# Design review: a nanobody against a Pseudomonas DUF3077 protein

The nanobody covered a helical surface of a DUF3077 domain-containing protein from Pseudomonas. A patch of leucines and a tyrosine lay there among acidic and basic side chains, with a proline-rich loop beyond.

Target sequence: MIKPTPNPPSPRNGHLFTVSPDIQTEALLANASEDLLSISAIAADLADDVEGRSRSVALAISRMADGVYLLVERALDHIDSPNPAAPAVKA

Starting nanobody sequence: QVQLVESGGGLVQAGGSLRLSCAASGFPSSPKAMYWYRQAPGKEREWVAAIVLSSGVTEYADSVKGRFTISRDNAKNTVYLQMNSLKPEDTAVYYCYVKDGGKYWGQGTQVTVSA

Computed backbone of the complex, before any changes:
């Protein structure tokens, strides 16, 4: 009879090397940030060329891209730690 | 030279309001967004609010939603933080922040909310 292991997998040590999250994640988010700037600009430009519901949709896309851009930049700033010269960091 | 100047801080009683301003100058072109952060004594700096200058799209930390409003006046290169229903836990130095080729912080303005 095989010994039952009730919880085999918690293990996780599965692993793993992890990619150094600060460097790799920062690069991925920086690329996402640039793409969001492009999406925002393209959608805003489209909104100037269309009317009615299509214009409303293009503006919504542009505004959603702006919102996600702010969130991505917040995440970038959290990972990259604020500039040490900022006065607030000293007490 | 790039400069961010905050103003409008002060001492206020709980439930009161303050309006902070951040004037930006010296940037070669308008930044995409401007941000408010705050840091209370003994705590890490905390993101508070952000606004996209061209569209006016905003985001807020959960702790301030419904009480704080970020806005901008692009003709003056200035953003504002209207802080209502202030609580003692809002006591902090408030910083304006821009990321545009580099990272730029203002010198901060003290907000103190007494019980």

All structures and outcomes here were predicted by computation, and none was checked by experiment. Residues are numbered sequentially along each chain, not by an antibody scheme. Every edit was to the binder, and each trial was built on and compared with the best design up to that point, called the reference.

## Trial 1: T58→A and Y97→H

Binder T58 in CDR2 grazed target L70, while Y97 in CDR3 lay against target D77 and hydrogen-bonded to it. The variant was predicted to be a stronger binder than the starting design and became the reference.

A58 still grazed L70, and H97 only brushed D77. Binder K99, however, settled against target E73 and D77 and hydrogen-bonded to the E73 backbone. The smaller ring may have made room for the lysine, though neither edit was tried alone.

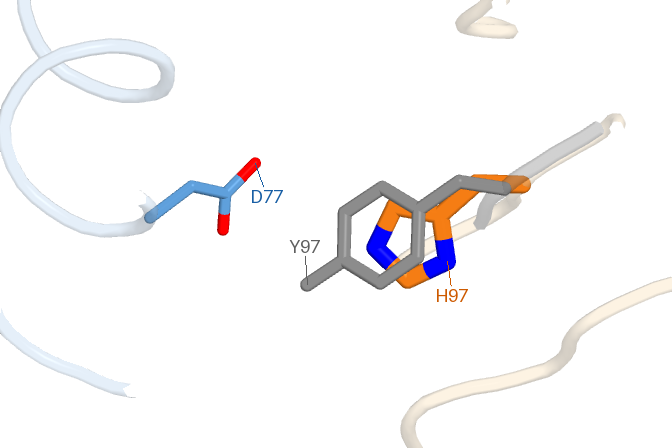
Y97→H beside target D77, with the old side chain gray, the new one orange and target residues blue. Dashes in these pictures mark polar contacts in a single prediction; the discussion ignores those that don't recur across predictions.

## Trial 2: E59→R and K99→N

Binder E59 in CDR2 rested on target L70 and L71, and K99 formed salt bridges with target E73 and D77. Incorporating these edits was expected to reduce affinity sharply, so both were dropped.

No reliable binding pose emerged. Asparagine lacks the charge and reach of lysine, a plausible cost beside two carboxylates, but the charge reversal at 59 may also have mattered.

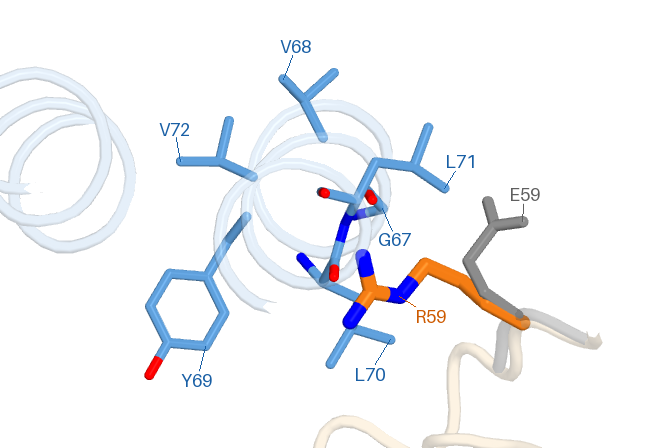
E59→R, overlaid on the reference pose, near target G67, L70 and L71.

## Trial 3: A50→S and K99→R

Binder A50 in CDR2 sat against target L70, and K99 paired with target E73 and D77. In the model, the variant bound about as strongly as the reference, which was retained.

S50 kept the L70 contact. R99 preserved both salt bridges, added one to target D80 and touched L76, but lost the backbone hydrogen bond. Either long, positive side chain seemed to suit this acidic stretch.

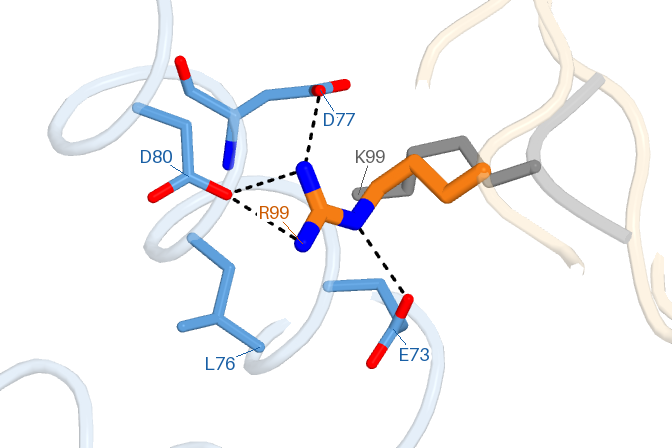
K99→R with target E73, L76, D77 and D80.

## Trial 4: A50→Y, I51→Y and S54→N

In CDR2, A50 met target L70, I51 skimmed it, and S54 had no lasting partner. This variant was predicted to be a much weaker binder and was discarded.

It could not be placed on the target with confidence. Position 50 had accepted serine, so a tyrosine may have been too bulky against L70, although the other edits could share the blame.

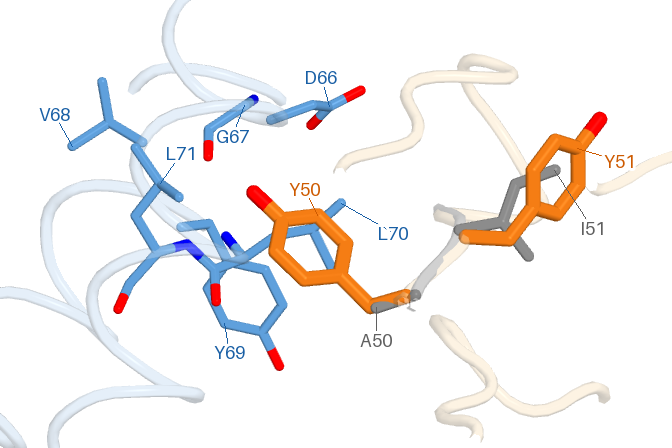
A50→Y and I51→Y, overlaid on the reference pose, near target D66, Y69 and L70.

## Trial 5: V52→Y and S54→R

Binder V52 in CDR2 lay against target D66 and L70, while S54 made no consistent contact. The pair lowered computed affinity and was not kept.

Y52 additionally reached target L37 and Y69, and R54 formed a salt bridge with D66 and a hydrogen bond to target S40. Meanwhile, binder Y35 lost its contacts with target L70 and E73. The larger side chains may have gained their contacts at the expense of the fit nearby.

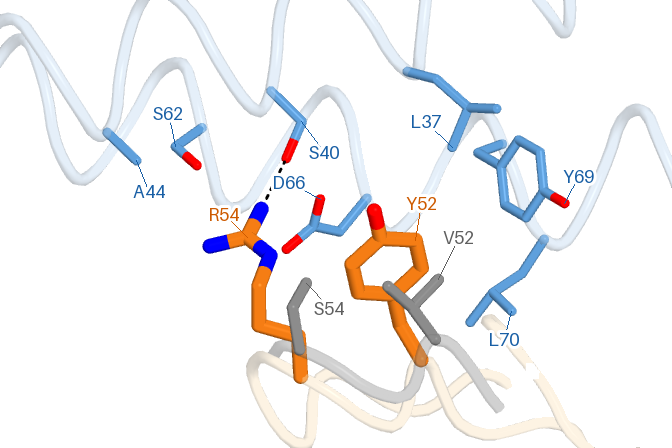
V52→Y and S54→R with target L37, S40, D66, Y69 and L70.

## Trial 6: S55→R and K99→N

Binder S55 in CDR2 hydrogen-bonded to target D66, and K99 bridged target E73 and D77. The variant was modelled as binding far less strongly than the reference and was set aside.

Its pose was uncertain. Besides the loss of charge at 99, an arginine at 55 may have been too long to replace the serine's close hydrogen bond.

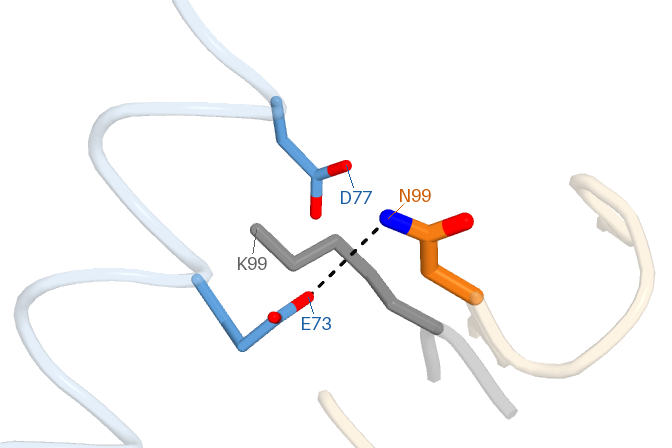
K99→N with target E73 and D77.

## Trial 7: A33→R and K99→T

Binder A33 in CDR1 lightly touched target Y69 and L70, and K99 held its salt bridges to target E73 and D77. The variant was a much weaker binder by prediction, leaving the reference unchanged.

The model found no dependable pose. Threonine cannot form salt bridges, and arginine may have crowded the largely hydrophobic patch facing position 33.

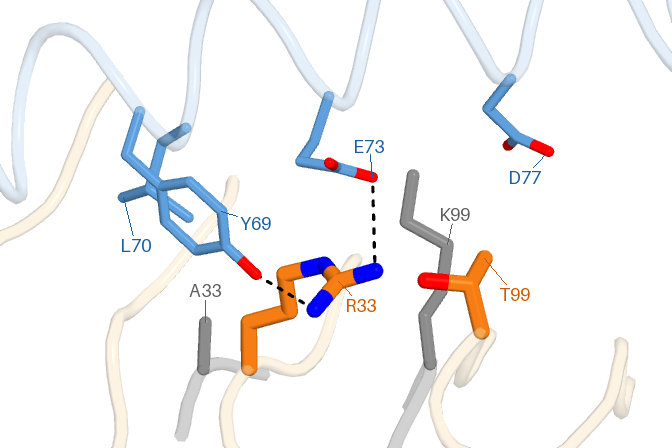
K99→T and A33→R with target Y69, L70, E73 and D77.

## Trial 8: S54→D, H97→Y and K103→R

Binder S54 had no regular partner, H97 brushed target D77, and K103 in CDR3 formed a salt bridge with target D80. Together these edits were expected to cut affinity greatly, and none was carried forward.

R103 kept the bridge and hydrogen-bonded to target S81, while D54 found no partner and Y97 only grazed D77. The pose shifted, and binder K99 lost the contacts it had gained in trial 1. This fitted the idea that tyrosine at 97 hindered the lysine, without isolating that effect.

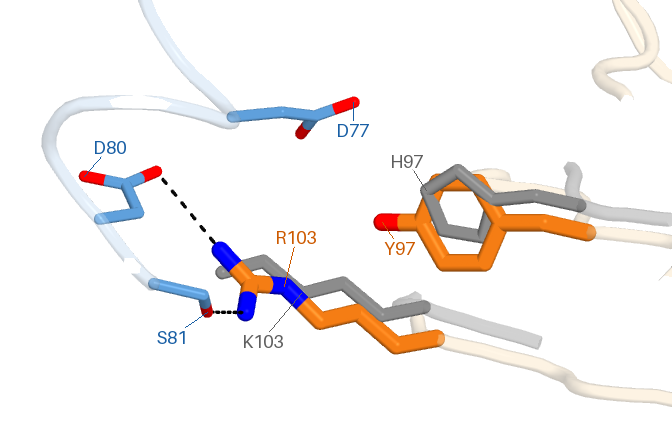
K103→R and H97→Y with target D77, D80 and S81.

## Trial 9: V52→I, S55→G and A58→V

Binder V52 contacted target D66 and L70, S55 hydrogen-bonded to D66, and A58 skimmed L70. The variant was computed to bind far less strongly and was rejected.

I52 added a contact with target Y69, V58 remained peripheral, and G55 lost its hold on the target. Removing the serine hydroxyl was a likely cost, and glycine may also have loosened the loop.

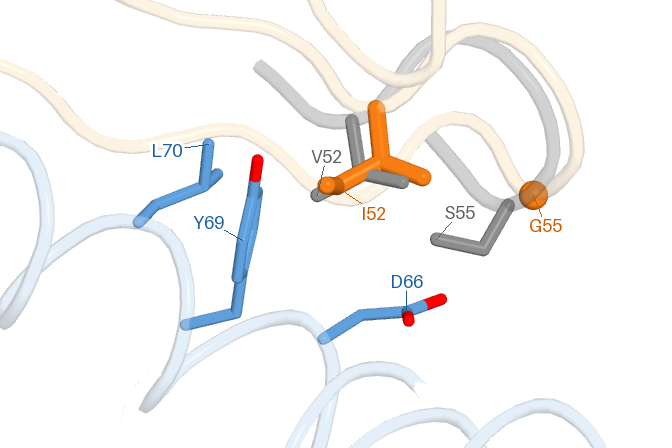
V52→I and S55→G with target D66, Y69 and L70.

## Trial 10: K99→N and K103→N

These CDR3 lysines formed salt bridges, K99 with target E73 and D77, and K103 with target D80. The doubly edited nanobody was predicted to be a weaker binder, so both lysines stayed.

N99 managed a hydrogen bond to D77, N103 had no stable contact, and binder Y35 lost touch with E73. Losing the charge pairs probably explained the decline. Because a pose survived here, K99→N alone probably did not account for the larger losses in trials 2 and 6.

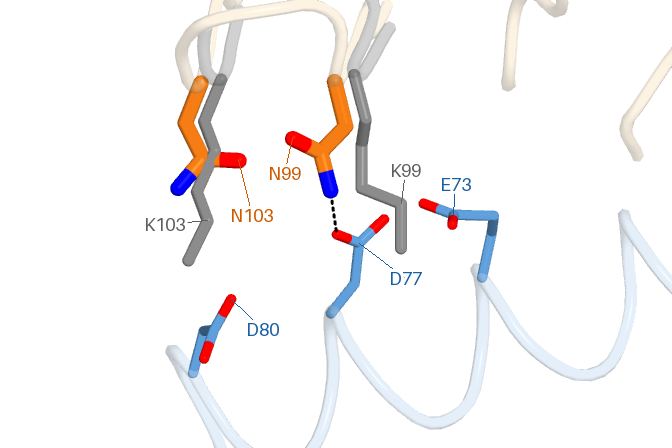
K99→N and K103→N with target E73, D77 and D80.

## Trial 11: A58→S and K99→R

Binder A58 grazed target L70, and K99 engaged target E73 and D77. These edits left modelled affinity essentially unaltered and were not adopted.

S58 still only grazed L70, while R99 again extended to target L76 and D80. Binder Y35 traded its close fit against L70 and E73 for a hydrogen bond to the L70 backbone. As in trial 3, the extra salt bridge came with no clear benefit.

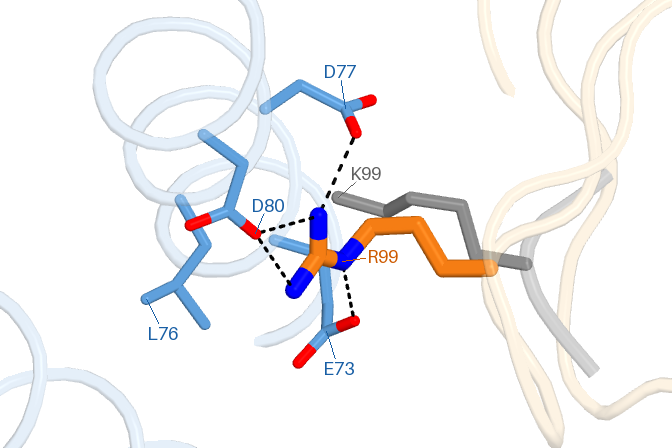
K99→R among target E73, L76, D77 and D80.

## Trial 12: K32→R and V52→L

Binder K32 in CDR1 rested on target L37, and V52 on target D66 and L70. The variant was predicted to bind less strongly than the reference and was dropped.

Both new side chains also reached target Y69, and binder E59 met target G67. However, binder Y35 came away from L70, and K99 fitted less closely against target E73. As in trial 5, added bulk may have disturbed neighbouring contacts.

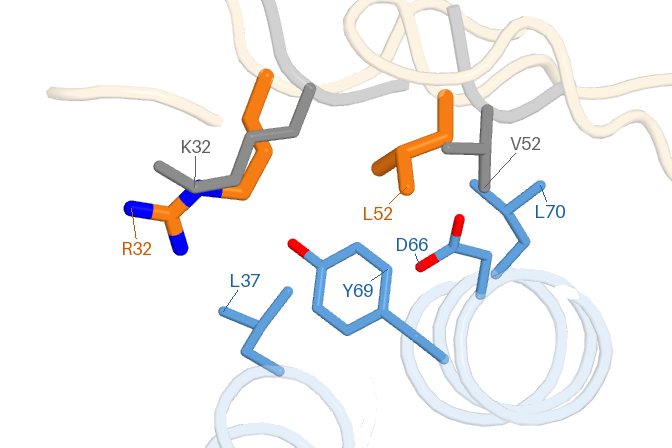
V52→L and K32→R with target L37, D66, Y69 and L70.

## Trial 13: K32→L, Y35→V and K103→W

Binder K32 touched target L37, Y35 in CDR1 lay against target L70 and E73, and K103 paired with target D80. The resulting variant was a stronger binder in the model and became the reference.

L32 kept the L37 contact, V35 had no persistent partner, and W103 lay across target D77, D80 and S81. Binder E59 gained target G67, while K99 kept only its salt bridges. Leucine against leucine and the broad tryptophan ring may have helped, but no edit could be credited individually. Evidently the Y35 contacts were dispensable in this combination.

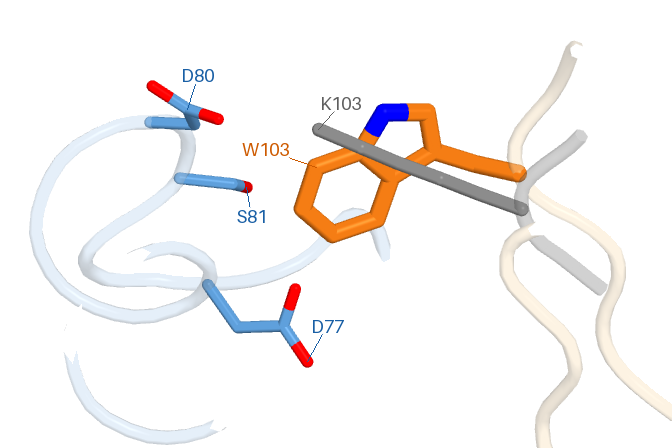
K103→W with target D77, D80 and S81.

## Trial 14: V57→R and K99→S

Binder V57 in CDR2 nestled against target R63 and D66, and K99 still bridged target E73 and D77. Introducing both edits was expected to reduce affinity severely, and neither was kept.

No convincing pose was found. Serine gave up the charge at 99, and arginine at 57 may have crowded or repelled R63.

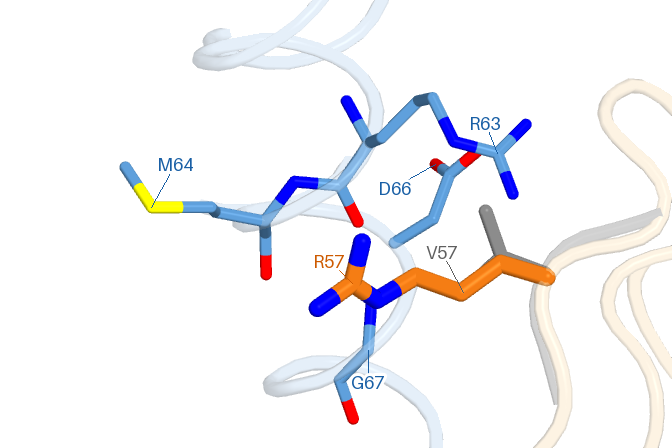
V57→R, overlaid on the reference pose, near target R63 and D66.

## Trial 15: V52→K and W103→K

Binder V52 sat against target D66 and L70, and W103 covered target D77, D80 and S81. The variant was computed to bind more strongly and became the reference.

K52 lay along D66, Y69 and L70 of the target and formed a salt bridge with D66. K103 regained its bridge to D80, and binder K99 moved back against D77. Tyrosine, isoleucine and leucine at 52 had also reached Y69, so the lysine's charge was a plausible advantage, though inseparable from the reversion at 103.

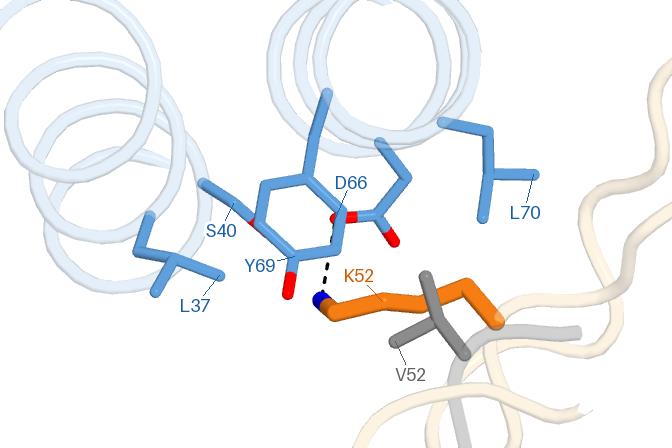
V52→K with target D66, Y69 and L70.

## Trial 16: I51→M and V57→D

Binder I51 skimmed target L70, and V57 rested on target R63 and D66. This variant was predicted to be a far weaker binder and was discarded.

The model could not settle on a pose. Aspartate would have replaced a nonpolar contact with a charge beside D66, while methionine may have altered the support for CDR2.

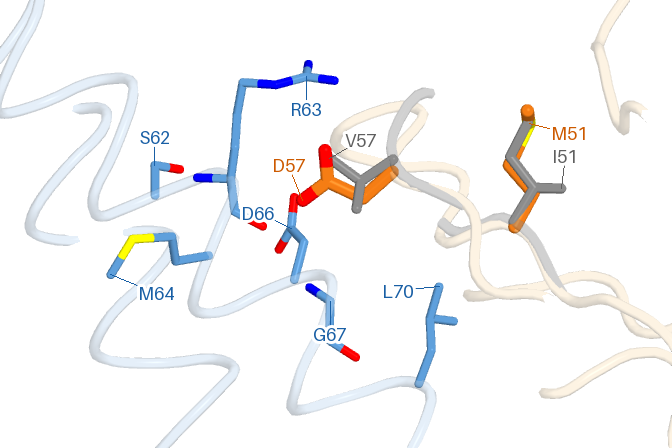
V57→D and I51→M, overlaid on the reference pose, near target R63, D66 and L70.

## Trial 17: V57→I and A58→S

Binder V57 contacted target R63 and D66, and A58 brushed target L70. The edits lowered predicted affinity greatly and were not retained.

Both new residues kept those contacts, but binder S55 lost its backbone hydrogen bond to R63. Since A58→S had appeared in a neutral variant in trial 11, a tight fit at 57 was the likelier cause. The contacts did not fully explain so large a drop.

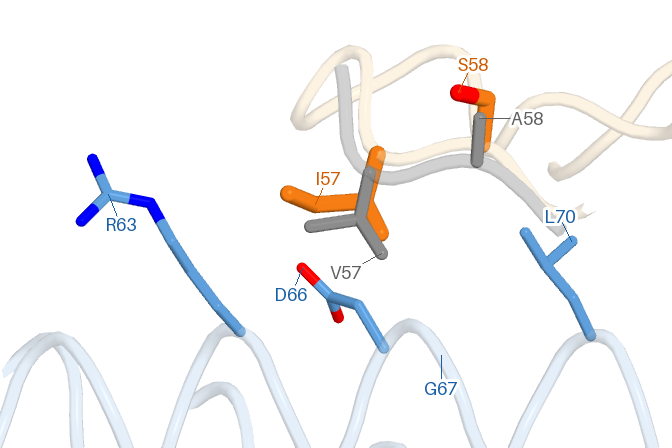
V57→I and A58→S with target R63, D66, G67 and L70.

## Trial 18: L32→E and E59→H

Binder L32 touched target L37, and E59 lay over target G67, L70 and L71. The variant was modelled as binding much less strongly, so the reference stood.

No trustworthy pose remained. A carboxylate may have suited the L37 site poorly, and histidine may have fitted badly at 59, where the arginine variant had also lost its pose.

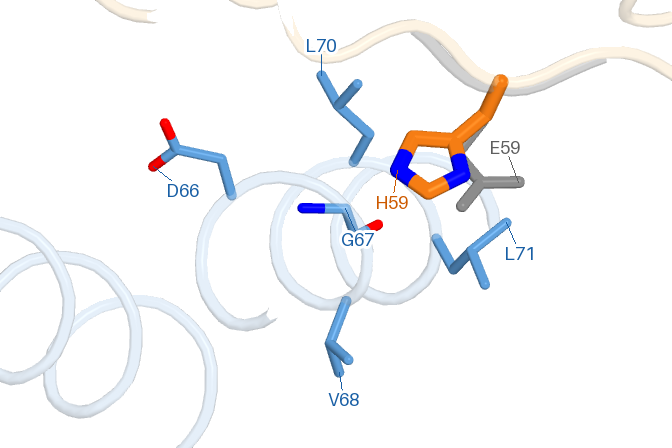
E59→H, overlaid on the reference pose, near target G67, L70 and L71.

## The final design and what the target favors

The best design came from trial 15 and carried K32→L, Y35→V, V52→K, T58→A and Y97→H. It was predicted to bind far more strongly than the starting nanobody, with a confidently modelled interface.

Final nanobody sequence: QVQLVESGGGLVQAGGSLRLSCAASGFPSSPLAMVWYRQAPGKEREWVAAIKLSSGVAEYADSVKGRFTISRDNAKNTVYLQMNSLKPEDTAVYYCHVKDGGKYWGQGTQVTVSA

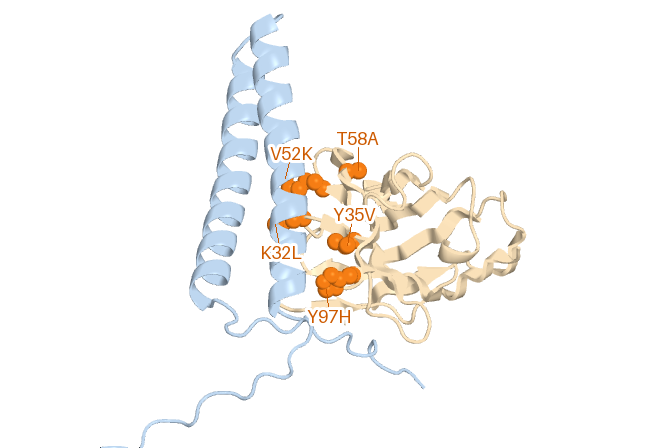
The whole final complex, with the target pale blue, the binder pale orange and side chains that differ from the start shown as orange spheres.

The predictions favored long, positive side chains facing the target's acids: binder K52 at D66, lysine or arginine at 99 for E73 and D77, and K103 at D80, where tryptophan was also accommodated. Around target R63, D66 and the leucine patch, they favored binder S55 for its hydrogen bonds, valine at 57, a small residue at 50 and the original E59. Binder L32 against target L37, along with V35, A58 and H97, was favored only as part of combinations.

The binder's framework completed the modelled interface, although it was never edited. Y37 hydrogen-bonded to target D77 and R45 to the backbone of target A85, while W47 rested on target R74 and Y95 on target P87.

Although every trial combined edits, the predictions argued against short, neutral residues at 99, bulk at 33 or 50, larger uncharged residues at 52, and replacing S55, V57 or E59. They favored matching the target's charges while preserving the close fit of CDR2 over simply adding contacts.